Fitting a minibinder to a Chryseobacterium DUF1801 protein

The site on this DUF1801 domain-containing protein, from an unclassified Chryseobacterium, posed a problem of mixed chemistry. Its strands and loops carried large aromatic side chains among small polar ones. Covering such rings is generally favorable, but stripping water from a polar group costs energy unless it finds a new partner.

Target sequence: MEQYNPFVDEYIEKSQEFAQPILAHIREVVHEVCPEIEEAIKWKFPTFMYKGKILCSMVSFKAYCSMGFWLHDDMKTIKNLETDVEKTNMFSLGKITKLEDLPSKPLLKKIILEAVELTEMGVKLKKASPSKVEIEVPDYFQKV

Starting binder, a helical protein of 94 residues: NEEEERRERLLEILEEFYFYLILGFGDEESMKRLEELLDELAELIKEGYDAGEDIFSEEVEEAIRLLYRMLKRYAEVSPRGKALFERFERIVNQ

Backbone model:
Amino acid sequence: MEQYNPFVDEYIEKSQEFAQPILAHIREVVHEVCPEIEEAIKWKFPTFMYKGKILCSMVSFKAYCSMGFWLHDDMKTIKNLETDVEKTNMFSLGKITKLEDLPSKPLLKKIILEAVELTEMGVKLKKASPSKVEIEVPDYFQKV
Amino acid sequence: NEEEERRERLLEILEEFYFYLILGFGDEESMKRLEELLDELAELIKEGYDAGEDIFSEEVEEAIRLLYRMLKRYAEVSPRGKALFERFERIVNQ
């Protein structure tokens, strides 16, 4: 099990110049909060694994970086963060083009810690909740 | 067995789709991958149906409901999100 994966090194090195310090900073803070963290490449993106489960991931797109948490729906520390990215990044920490776009280091540590605690508690991906939202259910949900 | 393997591949595809919805699909490569995932999803559903399998287990149905809600939110704010949502909806309703 590798805490530092050379394919994550390669991913950062091959990213654009603006992204390299952002991705390196995210990586550093994750390891500071969670010394047992392991690194993988999942679906071509750096992914941080805790006790065999996906904790969070980071990516460099053409114009911005993104950081997202597998259990985002259950995370209180993310709930009040403002995202300004055309609402298409409403499930992540937003569009990140410079270090200042990330939460402050103390806040980012709190966010990562919450994800670790939820993962240790065995929280799973949020299921279709018993929501009050009236949406059209695809027909296959109604048969059988 | 093949039915269980098909369900596992189906869940893997749905998980990868979820991953992109969390991080965003901020480049052409990500959008192309999402469309490839939709192609694969449609194929697996058809193959399972043709084989007489019950591929929509409770776990698969729950994943589909989660993605449906996330895609509906994207559809409200972007043309790309709307296109993905409409295609996803058609595939899972086949």
């Amino acid at each position: 099990m590798e805490q530092y994966n050379p394919f994550v090194d390669e991913y950062i090195e091959k990213s654009q110049e603006f992204a390299q310090p952002i991705l390196a900073h995210i990586r550093e803070v994750v390891h500071e909060v969670c010394p047992e963290i392991e690194e993988a490449i999942k679906w071509k993106f750096p992914t941080f694994m805790y006790k065999g489960k996906i904790l969070c991931s980071m990516v460099s797109f053409k114009a911005y970086c993104s950081m997202g948490f597998w259990l985002h729906d259950d995370m209180k520390t993310i709930k009040n963060l403002e995202t300004d990215v055309e609402k298409t990044n409403m499930f992540s920490l937003g569009k990140i083009t410079k270090l200042e776009d990330l939460p402050s280091k103390p806040l980012l540590k709190k966010i990562i810690l919450e994800a670790v605690e939820l993962t240790e508690m065995g929280v799973k991906l949020k299921k279709a909740s018993p929501s009050k939202v009236e949406i059209e259910v695809p027909d296959y949900f109604q048969k059988v | 067995n093949e039915e269980e393997e098909r369900r596992e591949r189906l869940l893997e595809i749905l998980e990868e789709f979820y991953f992109y919805l969390i991080l965003g699909f901020g480049d052409e490569e990500s959008m192309k991958r999402l469309e490839e995932l939709l192609d694969e999803l449609a194929e697996l559903i058809k193959e399972g149906y043709d084989a007489g399998e019950d591929i929509f287990s409770e776990e698969v149905e729950e994943a589909i409901r989660l993605l449906y809600r996330m895609l509906k939110r994207y559809a409200e704010v972007s043309p790309r999100g709307k296109a993905l949502f409409e295609r996803f909806e058609r595939i899972v309703n086949q």

The binder's first helix lay against target Trp43, Phe45 and Trp70, while its third helix reached target Met90 and Phe91. All structures and binding changes described here were computational predictions, not observations. Each candidate carried a pair of mutations and was compared with the template, the best design up to that point. Mutations always refer to the binder.

1. The Phe19→Asp, Lys72→Arg candidate was predicted to bind much like the template, which was retained. Phe19 had rested against target Trp43, Phe45, Ser57 and Trp70. In a shifted pose, aspartate kept Trp43 and hydrogen-bonded to Ser57, perhaps offsetting the lost packing. Binder Glu16 lost its hydrogen bond to Trp43, and position 72 had no lasting contact in either form.

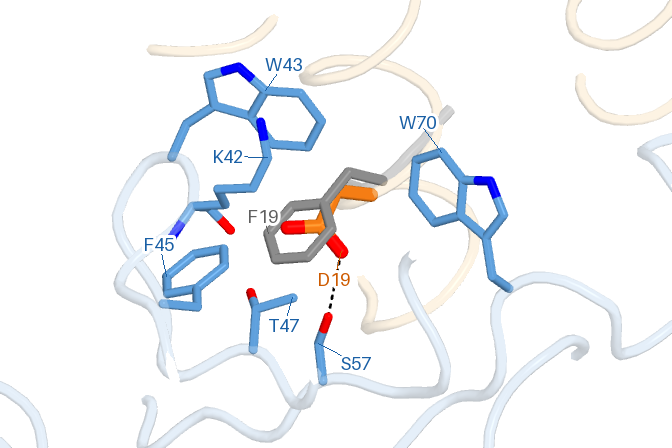
Phe19→Asp near target Trp43, Phe45, Ser57 and Trp70, with the old side chain gray, the new one orange and target residues blue. Here and below, any dashes link polar atoms that lie close in one sampled model; the text counts only contacts that most of the models share.

2. Under Glu62→Tyr and Asn93→Gln, predicted affinity hardly moved, and the template stood. Tyrosine reached target Tyr140, which glutamate had not, while glutamine gave up a faint touch on that ring. Binder Ile22 exchanged target Gly68 for Phe91 and a backbone hydrogen bond with Ser92, and Glu16 lost its hydrogen bond. These gains and losses may have cancelled.

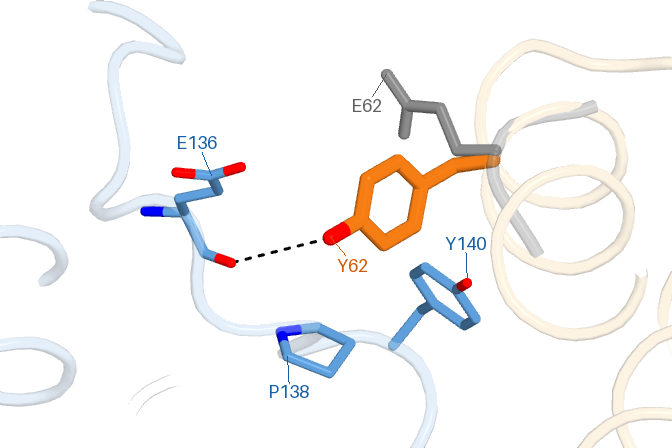
Glu62→Tyr near target Pro138 and Tyr140, with the old binder laid onto the new pose.

3. Relative to the template, Glu61→Arg with Tyr74→Ser was predicted to bind about the same, so neither was kept. Arginine gained contact with target Phe141. Tyr74 had covered target Thr88 and Phe91, but the short serine only grazed Phe91, which binder Arg73 also released. Either the new contact compensated or the old ones mattered little in this pose.

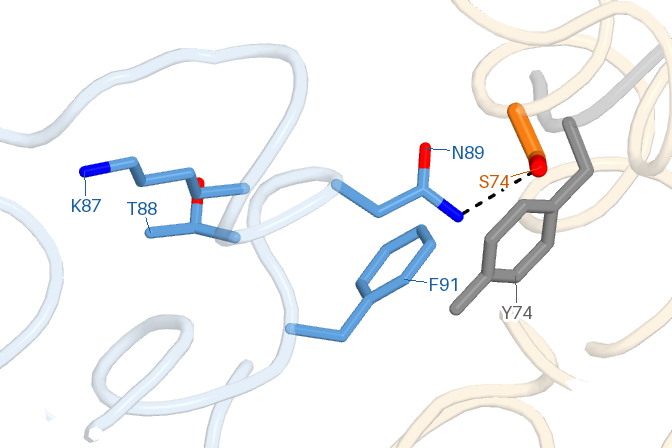
Tyr74→Ser beside target Thr88 and Phe91.

4. Under Glu29→Lys and Tyr74→Phe, the modelled interface became weaker, and the candidate was dropped. Glu29 had formed a salt bridge with target Lys44, so lysine replaced an attraction with neighboring positive charges, a plausible cause. However, phenylalanine also traded target Thr88 for Met90 while keeping Phe91, and binder Glu16 lost its hydrogen bond.

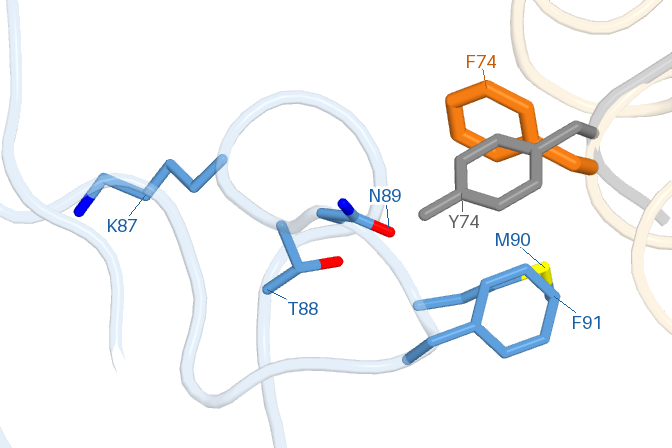
Tyr74→Phe beside target Thr88, Met90 and Phe91.

5. As a result of Ile22→Tyr and Glu29→Phe, much predicted affinity was lost, and the template stayed. Tyrosine kept target Gly68 and Trp70 and hydrogen-bonded to Ser57, but left His72. The pose shifted, with binder Leu23 leaving Ser57 and Phe19 reaching target Lys42. The ring may have been too bulky, although Phe29 also forfeited the salt bridge to target Lys44.

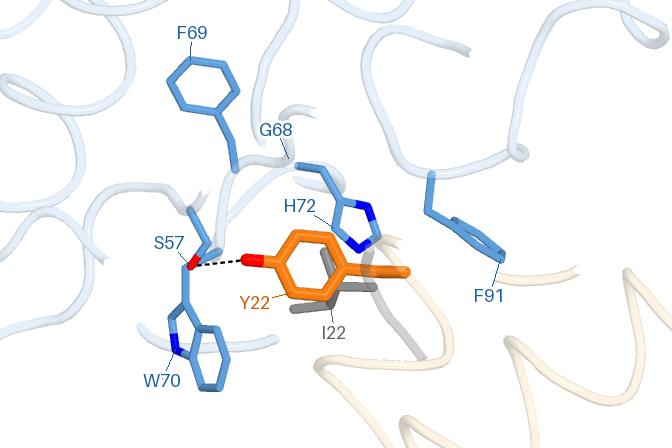
Ile22→Tyr among target Ser57, Gly68, Trp70 and His72.

6. The Asp27→Met, Leu66→Gln candidate was a weaker binder than the template in the prediction and was set aside. Asp27, in a loop, had touched target Phe61, whereas methionine lay against Tyr64. Position 66 had no steady contact either way. The binder moved, Ile22 traded target Trp70 for Phe91, and Glu16 lost its hydrogen bond, so the cost may have been indirect.

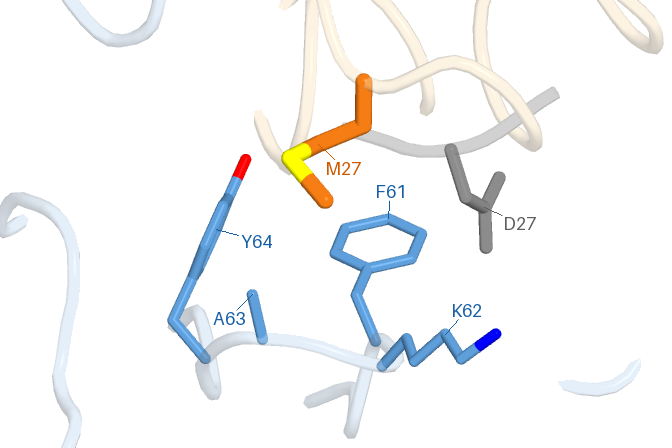
Asp27→Met near target Phe61 and Tyr64.

7. Under Glu12→Asp and Phe19→Leu, predicted affinity moved upward, and this candidate became the template. Glu12 had only brushed target Trp43, but the shorter aspartate lay against it and formed a hydrogen bond, while binder Glu16 lost its own. Leucine preserved phenylalanine's contacts with target Trp43, Phe45, Ser57 and Trp70. A better-placed acceptor or an easier hydrophobic fit could have explained the gain.

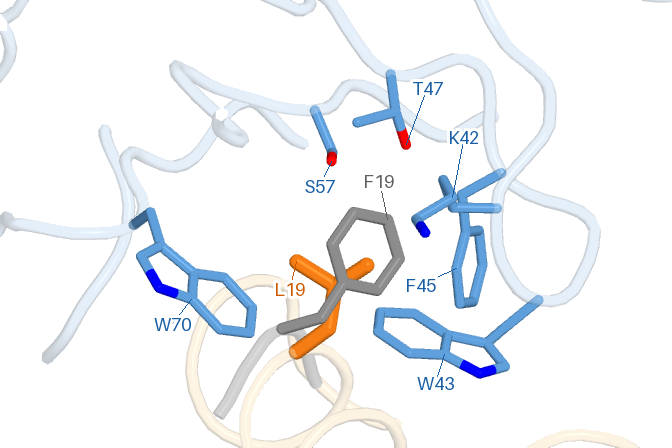
Phe19→Leu among target Trp43, Phe45, Ser57 and Trp70.

8. Glu15→Gln with Met70→Tyr was expected to bind about as well as the new template and was not adopted. Glutamine, like glutamate, touched target Trp43 and Trp70. Tyrosine kept methionine's contact with target Phe91 and added hydrogen bonds to His72 and the Asp73 backbone. In the shifted pose, binder Ile22 traded target His72 for Phe69 and Leu19 left Ser57, possibly cancelling any benefit.

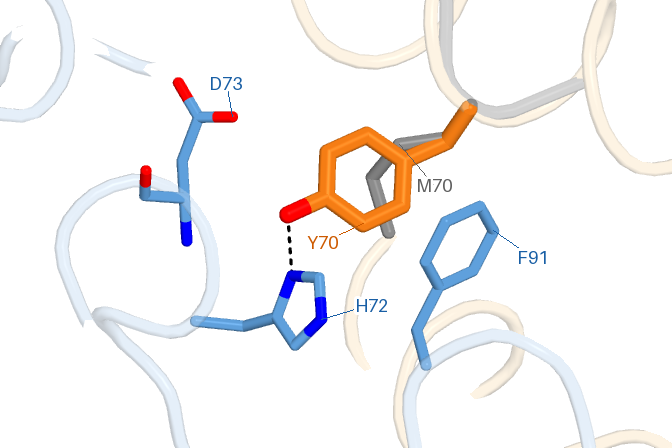
Met70→Tyr near target His72, Asp73 and Phe91, with the old binder laid onto the new pose.

9. Under Glu62→Leu and Arg69→Met, the computed interface became neither stronger nor weaker, leaving the template in place. Leucine met target Pro138, where glutamate had lacked a partner. Methionine surrendered arginine's salt bridge with target Asp73 and settled against Ala128. Nonpolar contacts apparently could stand in for this charge pair.

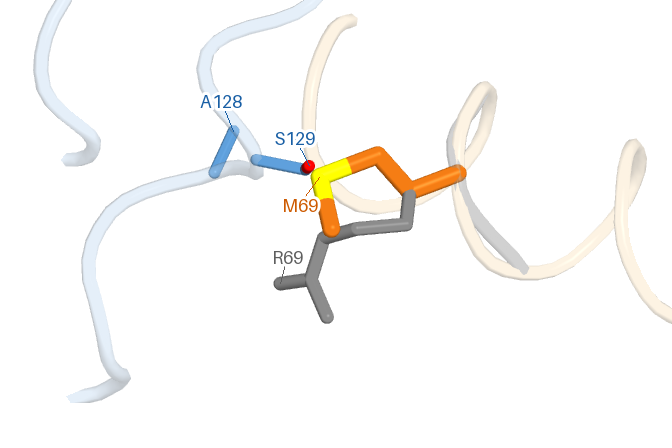
Arg69→Met near target Ala128 and Ser129, with the old binder laid onto the new pose.

10. Glu16→Met and Tyr68→Leu brought a large loss of predicted affinity and were discarded. Methionine still touched target Trp43, and position 68 had no steady contact before or after. Yet the pose changed: binder Asp12 lost its hydrogen bond to Trp43, Leu19 left target Ser57, and Ile22 left His72. The mutated residues' own contacts did not explain this.

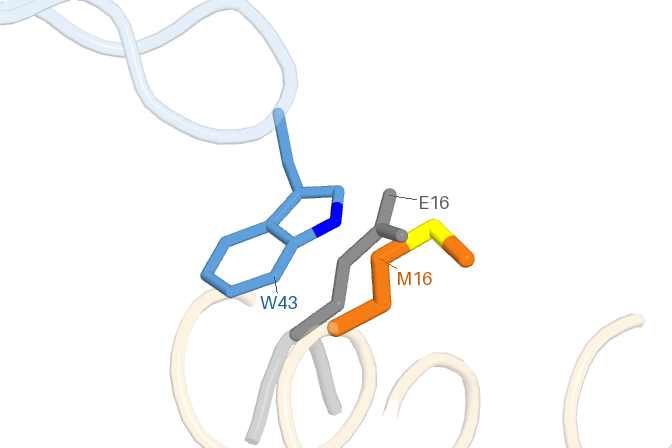
Glu16→Met beside target Trp43.

11. The Ser30→Thr, Arg73→Asp candidate was essentially no different from the template in predicted binding and was not kept. Position 30 only skimmed target Phe61 in both forms. Arginine's long side chain had lain against target Met90 and Phe91, which aspartate scarcely reached, suggesting that this packing contributed little.

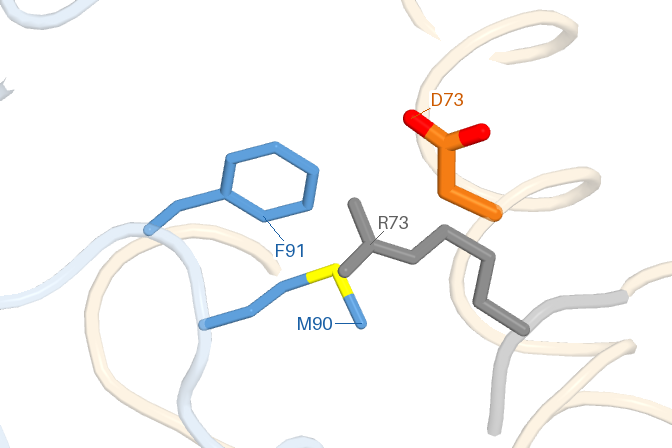
Arg73→Asp near target Met90 and Phe91.

12. Under Glu15→Tyr and Glu16→Trp, predicted affinity fell steeply, and the template remained. Both rings touched target Trp43, and Tyr15 also touched Trp70, just as the glutamates had. The binder shifted and Leu19 lost target Trp70. The added bulk may have displaced the helix without reaching any new partner.

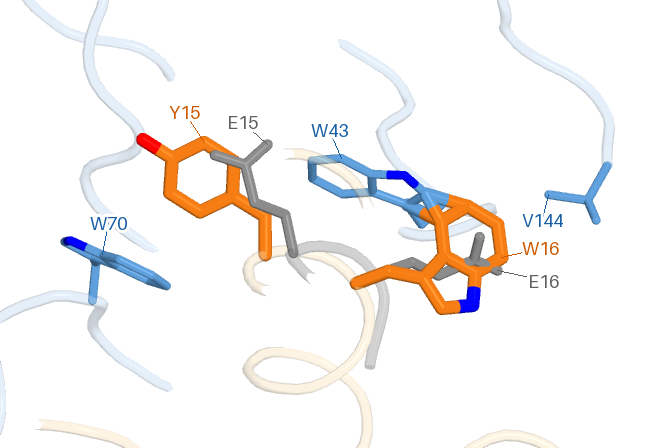
Glu15→Tyr and Glu16→Trp beside target Trp43 and Trp70.

13. Glu15→Gln with Tyr18→Arg was predicted to bind better than the template and replaced it. Glutamine retained target Trp43 and Trp70. Arginine kept tyrosine's packing and backbone hydrogen bond with Trp70 but released His72. As the pose shifted, binder Ile22 gained target Phe69 and a backbone-to-backbone hydrogen bond with Ser92, and binder Phe25 made another with Thr88. This reseating may have supplied the gain. Gln15 had brought no net benefit in candidate 8, hinting at arginine, though neither was tested alone.

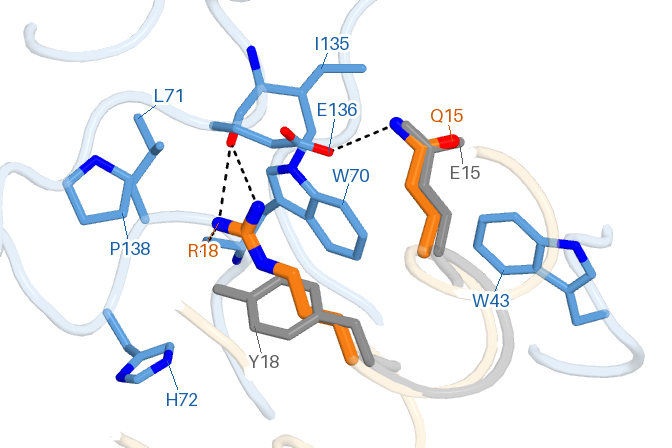
Tyr18→Arg and Glu15→Gln near target Trp43, Trp70 and His72.

14. Under Leu19→Lys and Tyr74→Leu, the predicted interface became far weaker, and the template was kept. No reliable pose emerged, so the new contacts were unknown. Leu19 had sat among target Trp43, Phe45 and Trp70, while Tyr74 had by now covered target Lys87, Thr88, Met90 and Phe91 and hydrogen-bonded to the Met90 backbone. Leucine could not supply that bond, and lysine may have fitted poorly. Charge alone was an insufficient explanation, since Asp19 had been tolerated earlier.

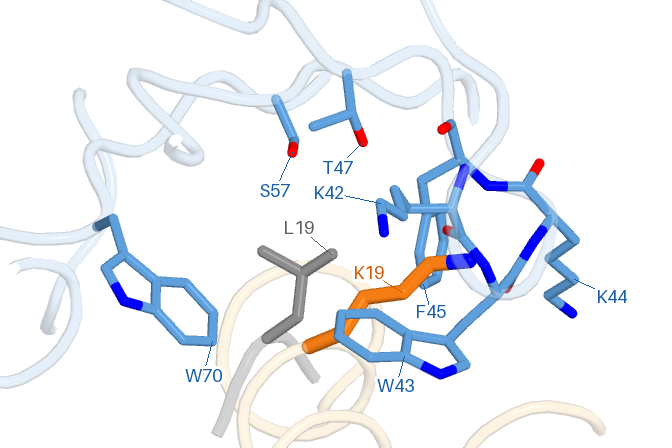
Leu19→Lys near target Trp43, Phe45 and Trp70, with the variant laid onto the earlier design's pose.

15. As a result of Ile22→Phe and Arg65→Met, predicted affinity was sharply reduced, and both were rejected. Phenylalanine kept target Gly68, Trp70 and His72 and gained Phe91, but lost Phe69 and the backbone bond with Ser92. Methionine gave up arginine's contact with target Phe141. The binder moved, Leu19 and Leu23 left target Ser57, and Phe25 lost its bond with Thr88. As in candidate 5, a ring at position 22 seemed too large.

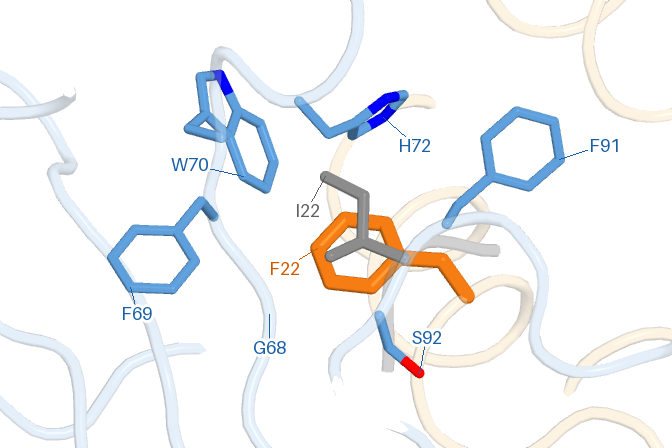
Ile22→Phe among target Gly68, Phe69, Trp70, Phe91 and Ser92.

16. The Leu11→Asn, Gly24→His candidate was a much weaker predicted binder than the template and was dropped. Position 11 had no steady contact either way. Gly24 had lightly touched target Phe61, Thr88 and Asn89; histidine pressed against Phe61, and the pose shifted. Despite gains elsewhere, binder Ile22 lost target Phe69 and its Ser92 bond, and Tyr74 lost its Met90 bond. The loop may have needed glycine's small size or backbone freedom.

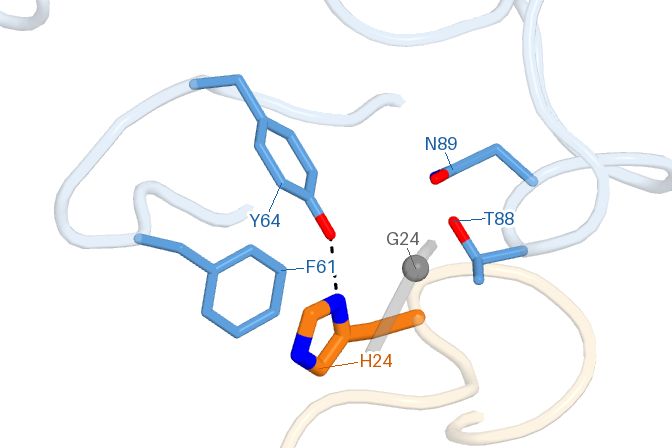
Gly24→His near target Phe61, Thr88 and Asn89.

17. Under Glu59→Met and Ala63→Asn, computed affinity stayed about level, and the template was unchanged. Neither position, both in the third helix, held a steady contact with the target before or after, which fitted the lack of effect.

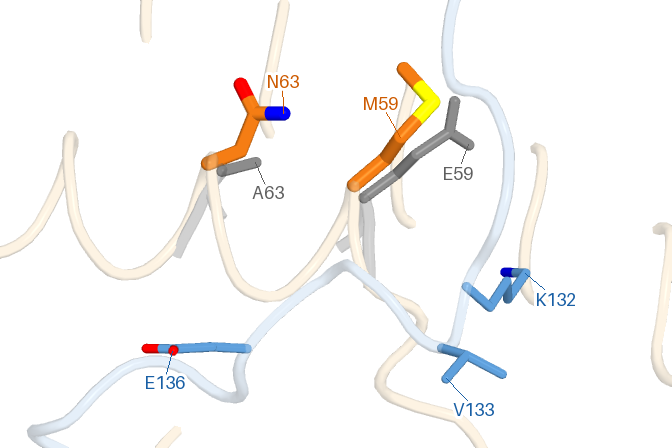
Glu59→Met and Ala63→Asn, shown with target Lys132, Val133 and Glu136.

18. Relative to the template, Arg18→Val with Glu59→Val was predicted to bind far worse and was discarded. Val18 still touched target Trp70 but could not donate arginine's hydrogen bond to its backbone. In the altered pose, binder Leu19 left Trp70 and the backbone bonds with target Ser92 and Thr88 vanished, although binder Arg73 paired with target Asp73. Position 59 remained out of contact, making position 18 the likelier cause, though valine's low helix propensity could have mattered at either.

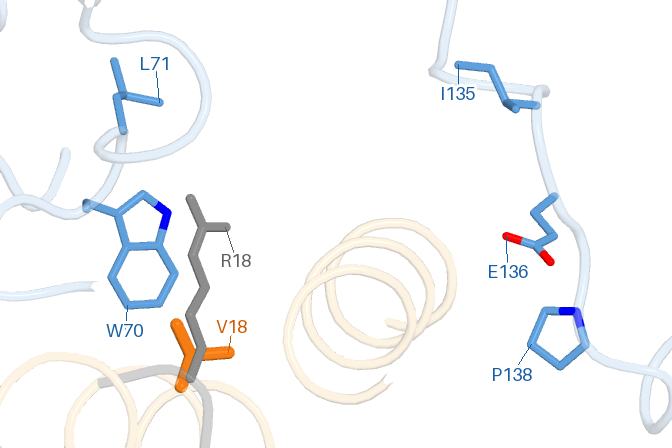
Arg18→Val beside target Trp70 and Leu71.

19. Under Tyr20→Lys and Leu66→Phe, the modelled interface kept about the same strength, and the template stood. Lysine preserved tyrosine's contact with target Phe45 and added Trp43, including a backbone hydrogen bond. Phe66 newly reached target Asp73. As the pose shifted, binder Leu21 and Ile22 gained target Phe91 and Arg73 paired with target Asp73, but Leu19 left Phe45, Ile22 left Phe69 and Phe25 lost its Thr88 bond. The exchanges apparently balanced.

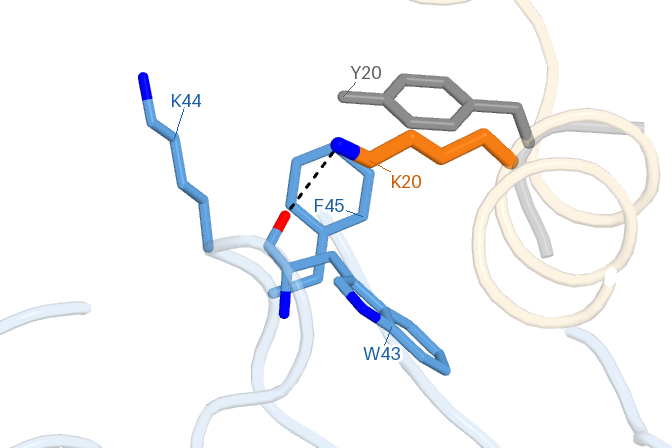
Tyr20→Lys near target Trp43, Lys44 and Phe45.

The best design was candidate 13, carrying Glu12→Asp, Glu15→Gln, Tyr18→Arg and Phe19→Leu, all in the first helix. It was predicted to bind far better than the starting binder, with a confidently modelled interface.

Final sequence: NEEEERRERLLDILQEFRLYLILGFGDEESMKRLEELLDELAELIKEGYDAGEDIFSEEVEEAIRLLYRMLKRYAEVSPRGKALFERFERIVNQ

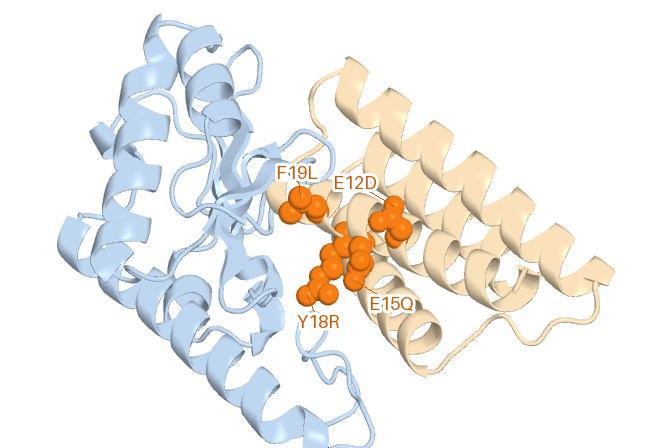
The final complex, with the target pale blue, the binder pale orange and side chains that differ from the start as orange spheres.

For this target, the predictions favored a first helix with aliphatic side chains at its center: Leu19 among target Trp43, Phe45 and Trp70, Ile22 against Gly68, Phe69, Trp70 and His72, and Leu23 across the strands at Ser57, Val59 and Met67. Around these they favored polar residues, with Asp12 hydrogen-bonding to target Trp43, Gln15 and Glu16 lying beside that ring, and Arg18 donating to the Trp70 backbone. The best pose also used the backbones of binder residues 22, 23 and 25 to bond with target Ser92, Ser66 and Thr88, and kept glycine at 24. In the third helix, Tyr74 offered both a ring and a hydrogen bond to the target loop around Met90, while positions 62, 69 and 73 tolerated other chemistry.

Because mutations came in pairs, the warnings were inferences. The predictions disfavored candidates with rings at binder position 22, bulky hydrophobic residues at 16, valine at 18, histidine at 24, Lys19 combined with Leu74, or loss of the acid at 29 that initially paired with target Lys44. Overall, they favored side chains that let the first helix and the following loop sit close to the target over larger ones that added contacts but disturbed that fit.